The binder covers a surface made of strands and an adjoining loop on the target, a YbgC/FadM family acyl-CoA thioesterase from Betaproteobacteria. All complexes here are modeled, and the binding outcomes are predicted from them rather than measured.

Target sequence: MQPAFHWPVRVYWEDTDAGGIVFYANYLKFFERARTEWLRSLGLSQRALRDASGGMFVVADSHVKYHRAARLDDLLVVTAQLKEVGQASMTILQQTLLKSEQISTLPAELLCDGSIRIGWVDGATLKPAKIPKNILEALQ

Starting binder, a nanobody (VHH): QLQLVESGGGLVQAGGSMRLSCAASRNIDLVEMGWHRQAPGKQRELVAKIEMGYIIYADSVKGRFTISRDNTKNTVYLQMNSLKVEDTAVYYCAALDIPRWQTYWGQGTQVTVSS

Predicted structure:
Amino acid sequence: MQPAFHWPVRVYWEDTDAGGIVFYANYLKFFERARTEWLRSLGLSQRALRDASGGMFVVADSHVKYHRAARLDDLLVVTAQLKEVGQASMTILQQTLLKSEQISTLPAELLCDGSIRIGWVDGATLKPAKIPKNILEALQ
Amino acid sequence: QLQLVESGGGLVQAGGSMRLSCAASRNIDLVEMGWHRQAPGKQRELVAKIEMGYIIYADSVKGRFTISRDNTKNTVYLQMNSLKVEDTAVYYCAALDIPRWQTYWGQGTQVTVSS
Repeated sequence: MQPAFHWPVRVYWEDTDAGGIVFYANYLKFFERARTEWLRSLGLSQRALRDASGGMFVVADSHVKYHRAARLDDLLVVTAQLKEVGQASMTILQQTLLKSEQISTLPAELLCDGSIRIGWVDGATLKPAKIPKNILEALQ
Repeated sequence: QLQLVESGGGLVQAGGSMRLSCAASRNIDLVEMGWHRQAPGKQRELVAKIEMGYIIYADSVKGRFTISRDNTKNTVYLQMNSLKVEDTAVYYCAALDIPRWQTYWGQGTQVTVSS
């Protein structure tokens, strides 16, 4: 497996509920930001891919486990790690970690983890299509 | 990779001031930067860091030390005022490249505070 990609996320007021903790659905937004920046780090701009190919990635499945709450002002590290690549979809393992105070690779606490399957679709028909070759090459 | 070059250490009298610099070999966007120190016989400890626009200081240096960064020069500074003998240590610049999840350290610079 390739190393996980990491992306920093600060919890803002808008991410929390009245209890001051992150509303559970917003972890999916954190995962999405990490996937977007992961693809960008590989040279894959999603707007450019759509313009050039007429297709796009969509989320097909999300399985998420919530372990502990994140709070307002927490600094999180959101991971994306490619698990499997098929012809028309891929599975990405993602975590939300509470960052330690040290300048260190050892985050103190796992808050949330998920298995996210994204698929490639044709923009005109919205049906599954094969992932373009240039995308598969960038993932290697 | 990311190379870190510290400068500015040396000998200073108690009550004095000193400024450390740490120059990074590339852009430090998305790189957490800061300073640790290690006194003789002690473990390396965090002194100060800049973390997504937040600044964190160890309790022992609050009010006396100031960390800052200049992104145009890819450089982080530690201004140390009102120095005490117990501030004597090797000071290490540290960086965490967040997307790659890799930590880098400078070679360290000695700061010696005489009474």

Numbering is sequential along each chain and follows no antibody scheme. At the start, binder Leu30, Met52, Ile98, Pro99 and Trp101 line the target strand from Phe5 to Pro8. On the target's loop, Lys99 forms a salt bridge with binder Glu32, and Ile103 lies among binder His36, Leu46, Lys49 and Ala94. Each variant is built from and compared with the best design so far, called the parent.

The Lys49→Tyr variant is predicted to bind more weakly than the parent. In CDR2, the lysine hydrogen-bonds to the backbone of target Ser100 and Glu101 and rests against Ile103. With tyrosine the binder cannot be placed reliably, perhaps because a rigid ring fits this loop less well than a flexible chain.

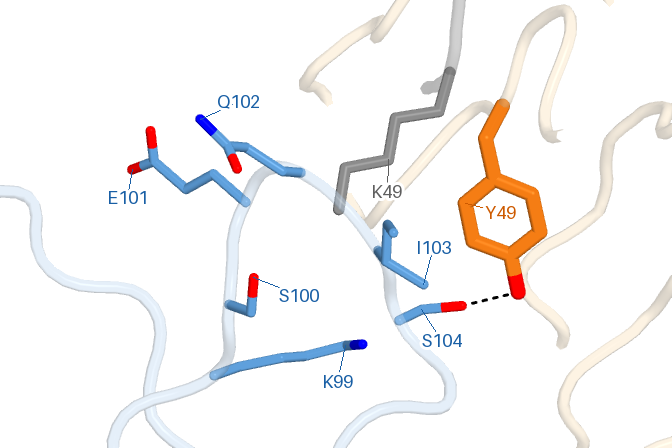
Lys49→Tyr beside target Lys99 to Ser104, with the old side chain gray, the new one orange and target residues blue. In every panel, a dashed line is a polar contact in that particular model; the discussion ignores those that don't recur across predictions.

Flag on Lys49→Ile, Ala94→Gly and Ile98→Met: a predicted affinity gain. Ile49 gives up the lysine's hydrogen bonds and lies against target Gln102 and Ile103. In CDR3, Gly94 only grazes target Ile103, while Met98 keeps target Pro8 and trades His6 for Lys99. Target Ile103 also gains a backbone hydrogen bond from binder His36 and contact with binder Thr103, but loses binder Leu46. The loop may be seating better, though no single replacement can take the credit. This variant becomes the parent.

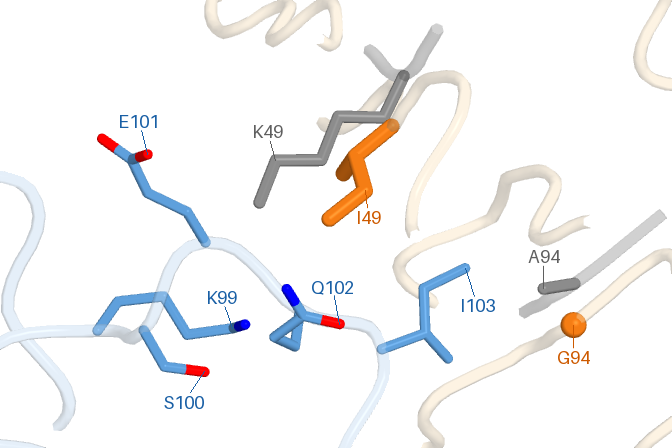
Lys49→Ile and Ala94→Gly with target Lys99 to Ile103.

Carrying Ile56→Ser, Met98→Leu and Pro99→Val, the binder is predicted to be greatly impaired relative to the parent. The original residues touch target Glu101, Pro8 and Lys99, and Phe5, respectively, and the variant has no dependable placement. Serine offers CDR2 less packing surface, and losing proline may loosen CDR3, but the effects cannot be separated.

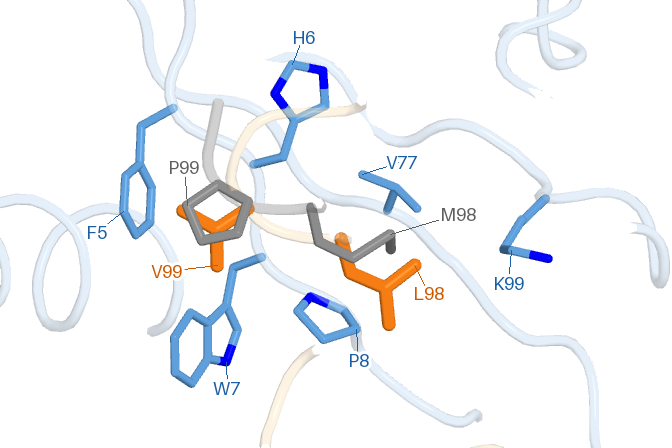
Met98→Leu and Pro99→Val with target Phe5 to Pro8, Val77 and Lys99.

In this model, Gly53→Ser, Leu96→Gln and Thr103→Asp appear to leave the binder far worse at binding. In the parent, Gly53 skims target Arg10, Leu96 skims the target loop, and Thr103 sits against target Ile103 and Ser104. The new contacts are uncertain. Added polarity and charge in CDR3 may be poorly tolerated beside the target's nonpolar isoleucine.

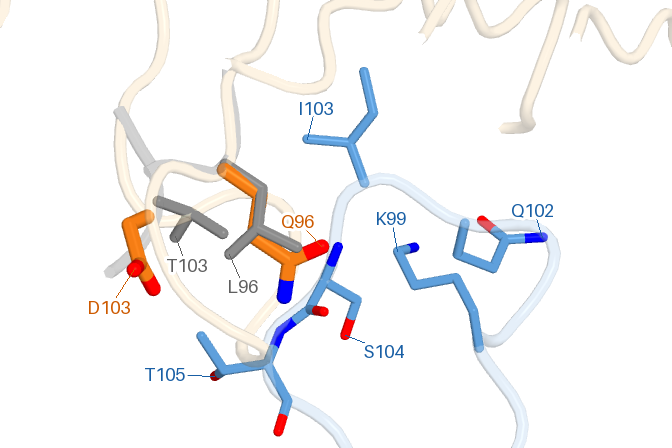
Leu96→Gln and Thr103→Asp, overlaid on the parent's pose, with target Ile103, Ser104 and Thr105.

The binder is altered by Ala95→Phe, and its predicted grip is thereby greatly loosened. This alanine, at the base of CDR3, only brushes target Ile103. Phenylalanine yields no convincing complex, which suggests that the ring has no room there or distorts the binder's loop.

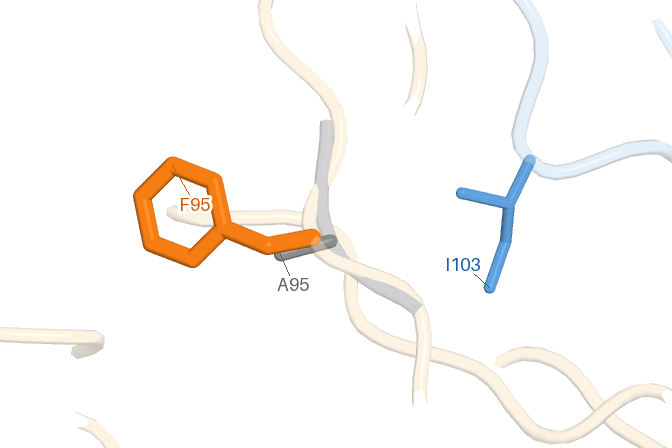
Ala95→Phe, overlaid on the parent's pose, with target Ile103.

Under Gly34→Tyr, Tyr54→Glu and Trp101→Leu, predicted affinity goes down sharply. Gly34 of CDR1 lies just within reach of target Ile103, and Tyr54 leans on target Leu75. Trp101 spans target His6, Val77 and Thr105, hydrogen-bonding to the backbone of the last. The variant's position is unresolved. Leucine lacks the tryptophan's breadth and its hydrogen-bond donor, although either other replacement could matter as much.

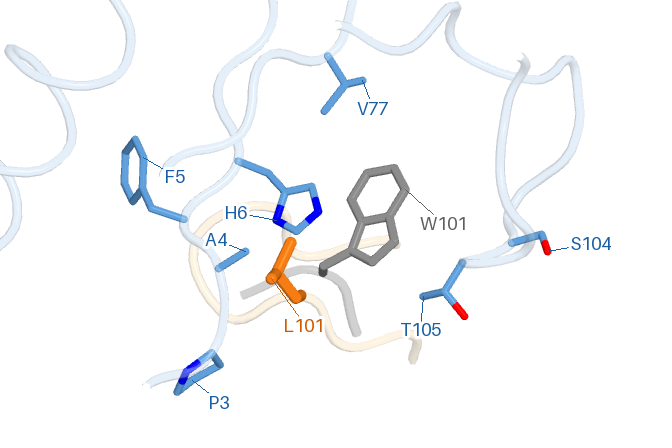
Trp101→Leu, overlaid on the parent's pose, with target His6, Val77 and Thr105.

The Tyr54→Arg variant is expected to bind on par with the parent. This CDR2 position leaves target Leu75 and puts a positive charge near target Arg10. Binder Leu96 gains contact with target Lys99, while binder His36 loses its bond to the target Ile103 backbone. These changes seem to balance, and the parent stays.

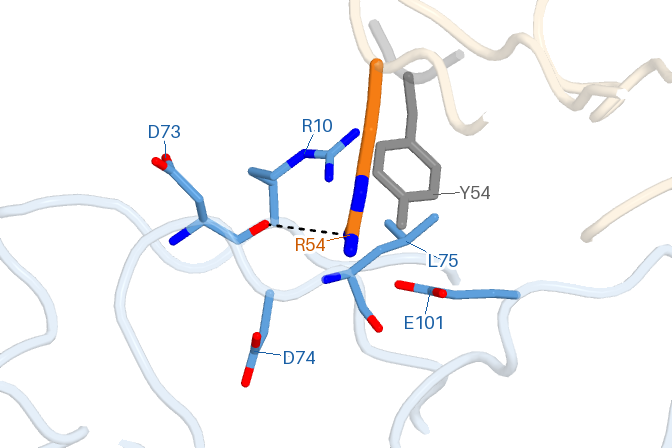
Tyr54→Arg with target Arg10, Leu75 and Glu101.

Flag on Ile49→Tyr with Gly53→Asp: a predicted affinity loss. Tyr49 keeps target Gln102 and Ile103 and adds Glu101, whereas Asp53 finds no lasting partner where glycine skimmed target Arg10. Binder Glu51 gains a salt bridge to that arginine, and binder Tyr54 a hydrogen bond to target Glu101. However, binder His36 and Tyr54 come off target Ile103 and Leu75, respectively, and binder Trp101 loses its hydrogen bond. The new polar contacts may not repay the lost nonpolar packing.

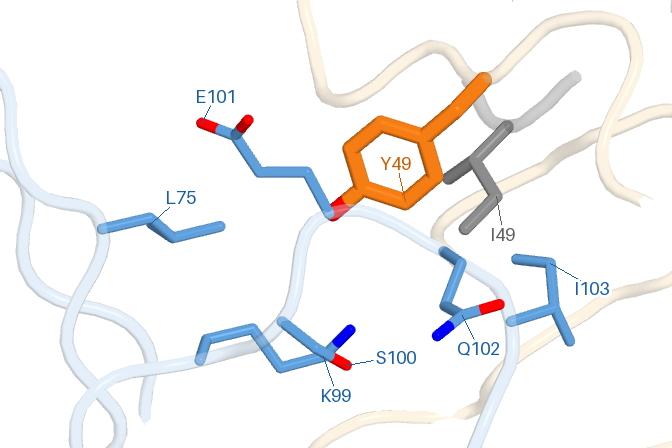
Ile49→Tyr with target Glu101, Gln102 and Ile103.

Carrying Gly94→Ala, the binder is expected to bind far less well than the parent. Glycine has only glancing contact with target Ile103, and with alanine no clear binding arrangement emerges. The added methyl group may take up space that lets the target's isoleucine settle in.

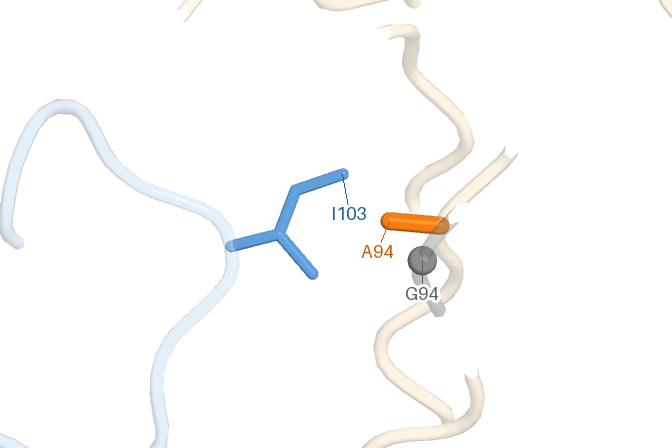
Gly94→Ala with target Ile103.

In this model, Gly34→Asp, Trp101→Tyr and Thr103→Asn appear to leave the binder much worse at binding. Binder Gly34 and Thr103 both border target Ile103, and Trp101 links the target's strands to its loop. The variant cannot be positioned with confidence. Polar groups around the isoleucine and a smaller ring at binder position 101 are both plausible causes.

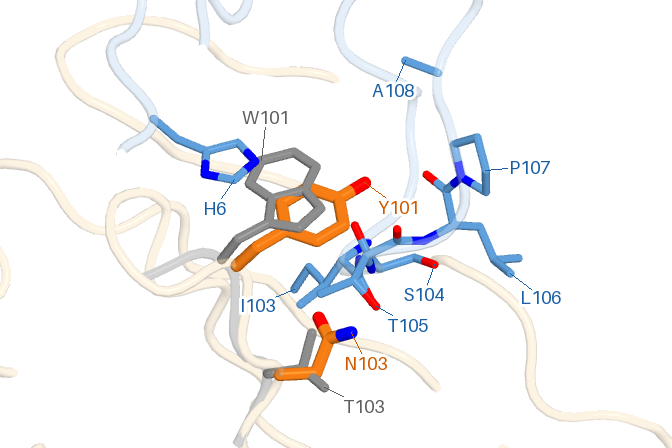
Trp101→Tyr and Thr103→Asn, overlaid on the parent's pose, with target His6 and Ile103 to Pro107.

The binder is altered by Glu32→Tyr and Ile49→Trp, and its modeled grip slackens severely. No trustworthy complex results. Tyrosine cannot maintain the CDR1 salt bridge to target Lys99, and tryptophan may be too bulky where isoleucine meets target Gln102 and Ile103.

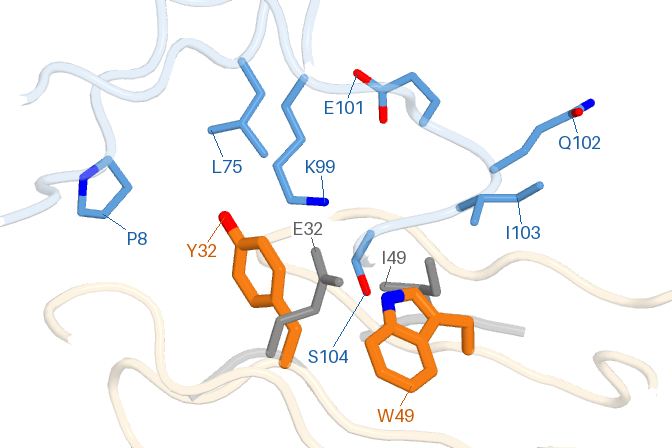
Glu32→Tyr and Ile49→Trp with target Lys99, Gln102 and Ile103.

Under Glu32→Val and Gln102→Asn, computed affinity falls steeply. The new contacts cannot be assigned. Binder Gln102 only brushes target Thr105 in the parent, so removal of the charge facing target Lys99 is the likelier cause, though this pair does not isolate it.

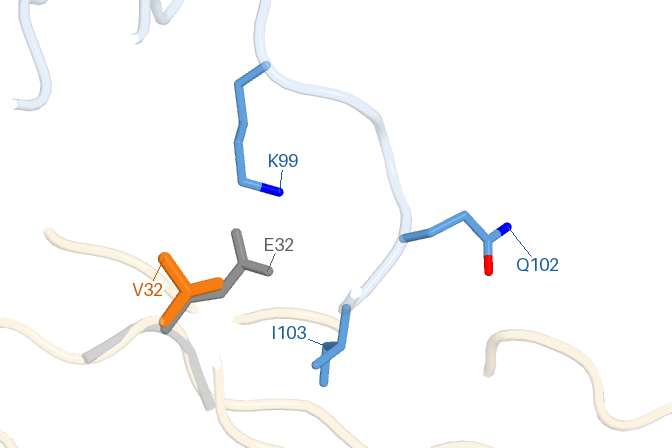
Glu32→Val, overlaid on the parent's pose, with target Lys99, Gln102 and Ile103.

The Met98→Ile variant is predicted to bind more strongly than the parent. Methionine reaches target Pro8 and Lys99, whereas isoleucine, the starting residue, lies along target His6, Trp7 and Pro8. Its compact, branched shape seems to suit this run of rings. Binder Leu96 takes up contact with target Lys99, and binder His36 shifts its hydrogen bond from target Ile103 to Gln102. This variant becomes the parent.

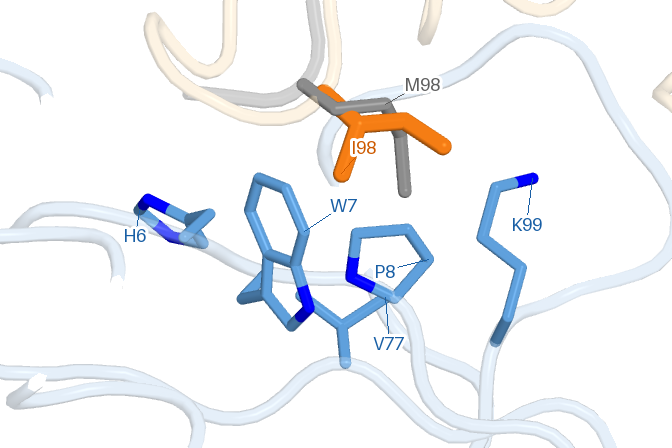
Met98→Ile with target His6, Trp7, Pro8 and Lys99.

Flag on Tyr54→Arg in this parent: predicted affinity is about unchanged. The tyrosine here rests on target Arg10, and arginine sets a like charge beside it. Binder Met52 gains a backbone hydrogen bond to target Arg10, but binder Pro99 leaves target Phe5 and binder Trp101 loses its bond to target Thr105. The replacement is not kept.

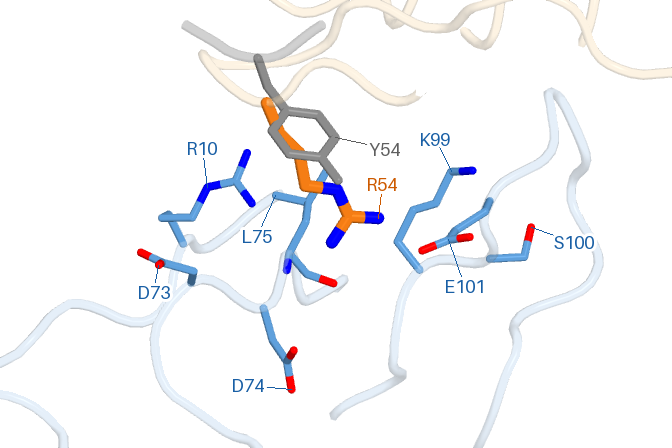
Tyr54→Arg with target Arg10, Leu75 and Lys99 to Glu101.

Carrying Glu32→Asp and Ile98→Pro, the binder is heavily impaired in predicted binding. Its placement is uncertain. Aspartate keeps the charge but may be too short to pair well with target Lys99, while proline may bend CDR3 away from target His6, Trp7 and Pro8.

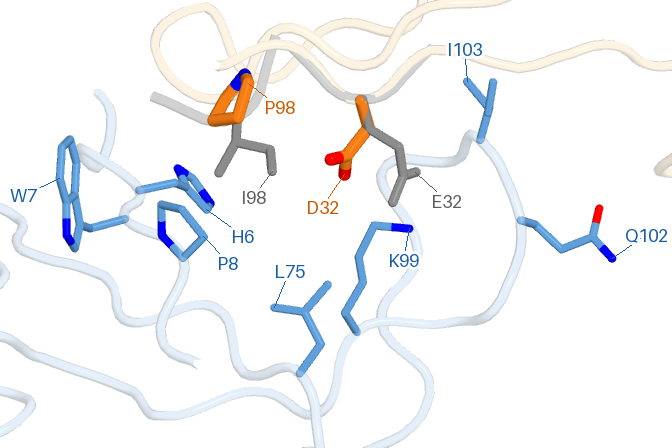
Ile98→Pro and Glu32→Asp, overlaid on the parent's pose, with target His6 to Pro8 and Lys99.

In this model, Gly94→Ala appears to leave the current parent worse at binding. Alanine makes fuller contact with target Ile103 than glycine does, yet binder Trp105 loses touch with that residue. Binder His36 also loses its bond to target Gln102, and binder Ile98 slips from target Trp7. Closer contact at one spot seems to come at the expense of the wider fit.

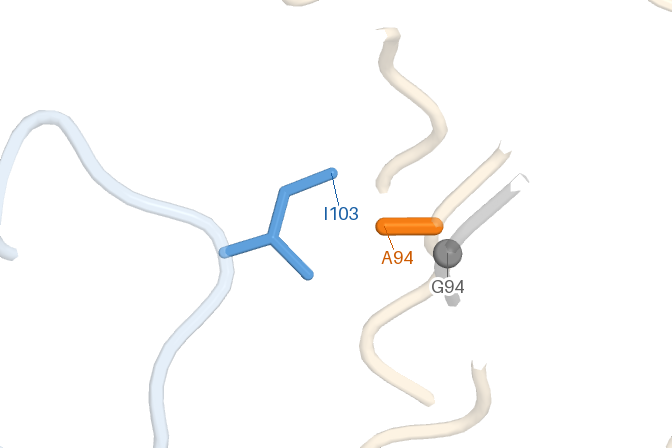
Gly94→Ala beside target Ile103.

The binder is altered by Glu51→Phe and Tyr54→Arg, and its predicted grip is thereby tightened. Position 51 in CDR2 exchanges a salt bridge with target Arg10 for nonpolar contact with Pro8 and Leu75. Where the tyrosine lay on target Arg10, Arg54 runs along target Leu75, Lys99 and Glu101 and hydrogen-bonds to the backbone of Lys99 and Ser100. Binder Met52 adds target Leu75 and a backbone bond to Arg10, and binder Trp101 adds target Pro107, although binder His36, Leu96 and Ile98 give up some contact. Since Arg54 alone makes little difference, the gain probably comes from Phe51 or from the pairing. Both are carried forward.

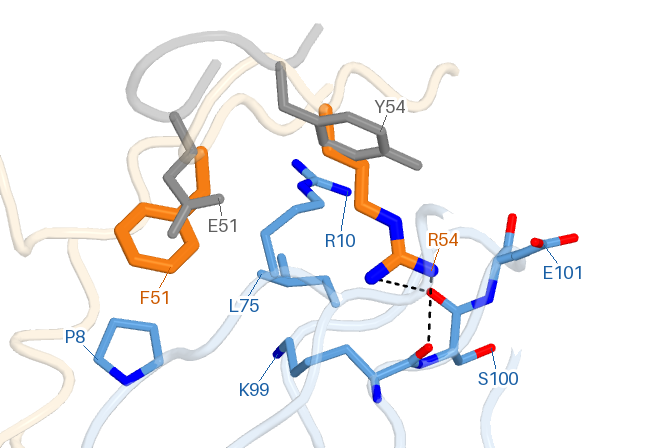
Tyr54→Arg and Glu51→Phe with target Pro8, Arg10, Leu75 and Lys99 to Glu101.

Under Phe51→Asn, Leu96→Val and Pro99→Glu, expected affinity drops a long way. In the parent, Phe51 covers target Pro8 and Leu75, Leu96 grazes target Thr105, and Pro99 meets target Phe5 while bonding backbone to backbone with His6. The variant has no settled position, possibly because polar side chains now face those nonpolar surfaces.

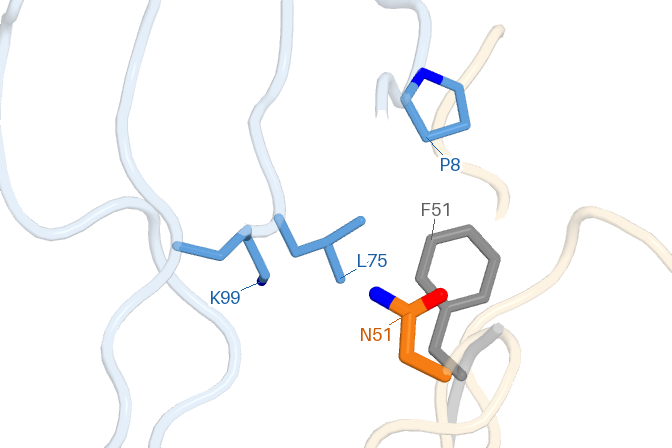
Phe51→Asn, overlaid on the parent's pose, with target Pro8, Leu75 and Lys99.

The best design overall differs from the start by Lys49→Ile, Glu51→Phe, Tyr54→Arg and Ala94→Gly. Its interface is confidently modeled, and it is predicted to bind far better than the starting binder.

Final sequence: QLQLVESGGGLVQAGGSMRLSCAASRNIDLVEMGWHRQAPGKQRELVAIIFMGRIIYADSVKGRFTISRDNTKNTVYLQMNSLKVEDTAVYYCGALDIPRWQTYWGQGTQVTVSS

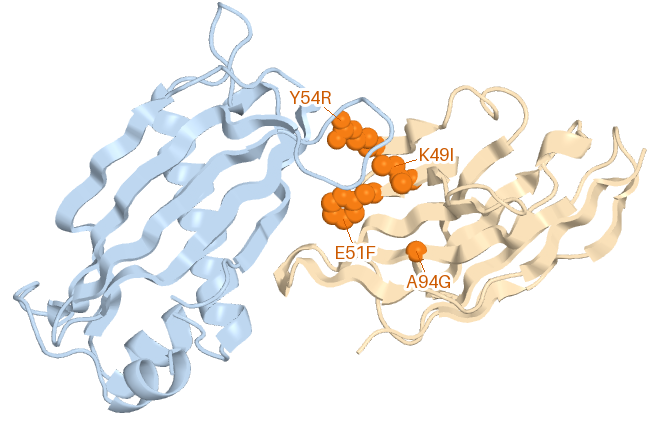
The whole final complex, with the target pale blue, the binder pale orange and side chains that differ from the start as orange spheres.

On the target's strands, the predictions favor nonpolar side chains: an aromatic ring at binder position 51 over Pro8 and Leu75, isoleucine rather than methionine at 98 along His6 and Pro8, proline at 99 against Phe5, and tryptophan at 101 across His6 and Val77. At the target's loop they favor glutamate at binder position 32 opposite Lys99, isoleucine at 49, and glycine at 94, apparently to leave room for target Ile103. Arginine at binder position 54 reaches the loop backbone when Phe51 accompanies it.

The predictions disfavor extra bulk at binder positions 94 and 95 and aromatic rings at 49. Replacing binder Glu32, Gly34, Pro99, Trp101 or Thr103 also looks best avoided, though that evidence comes only from variants with several replacements at once.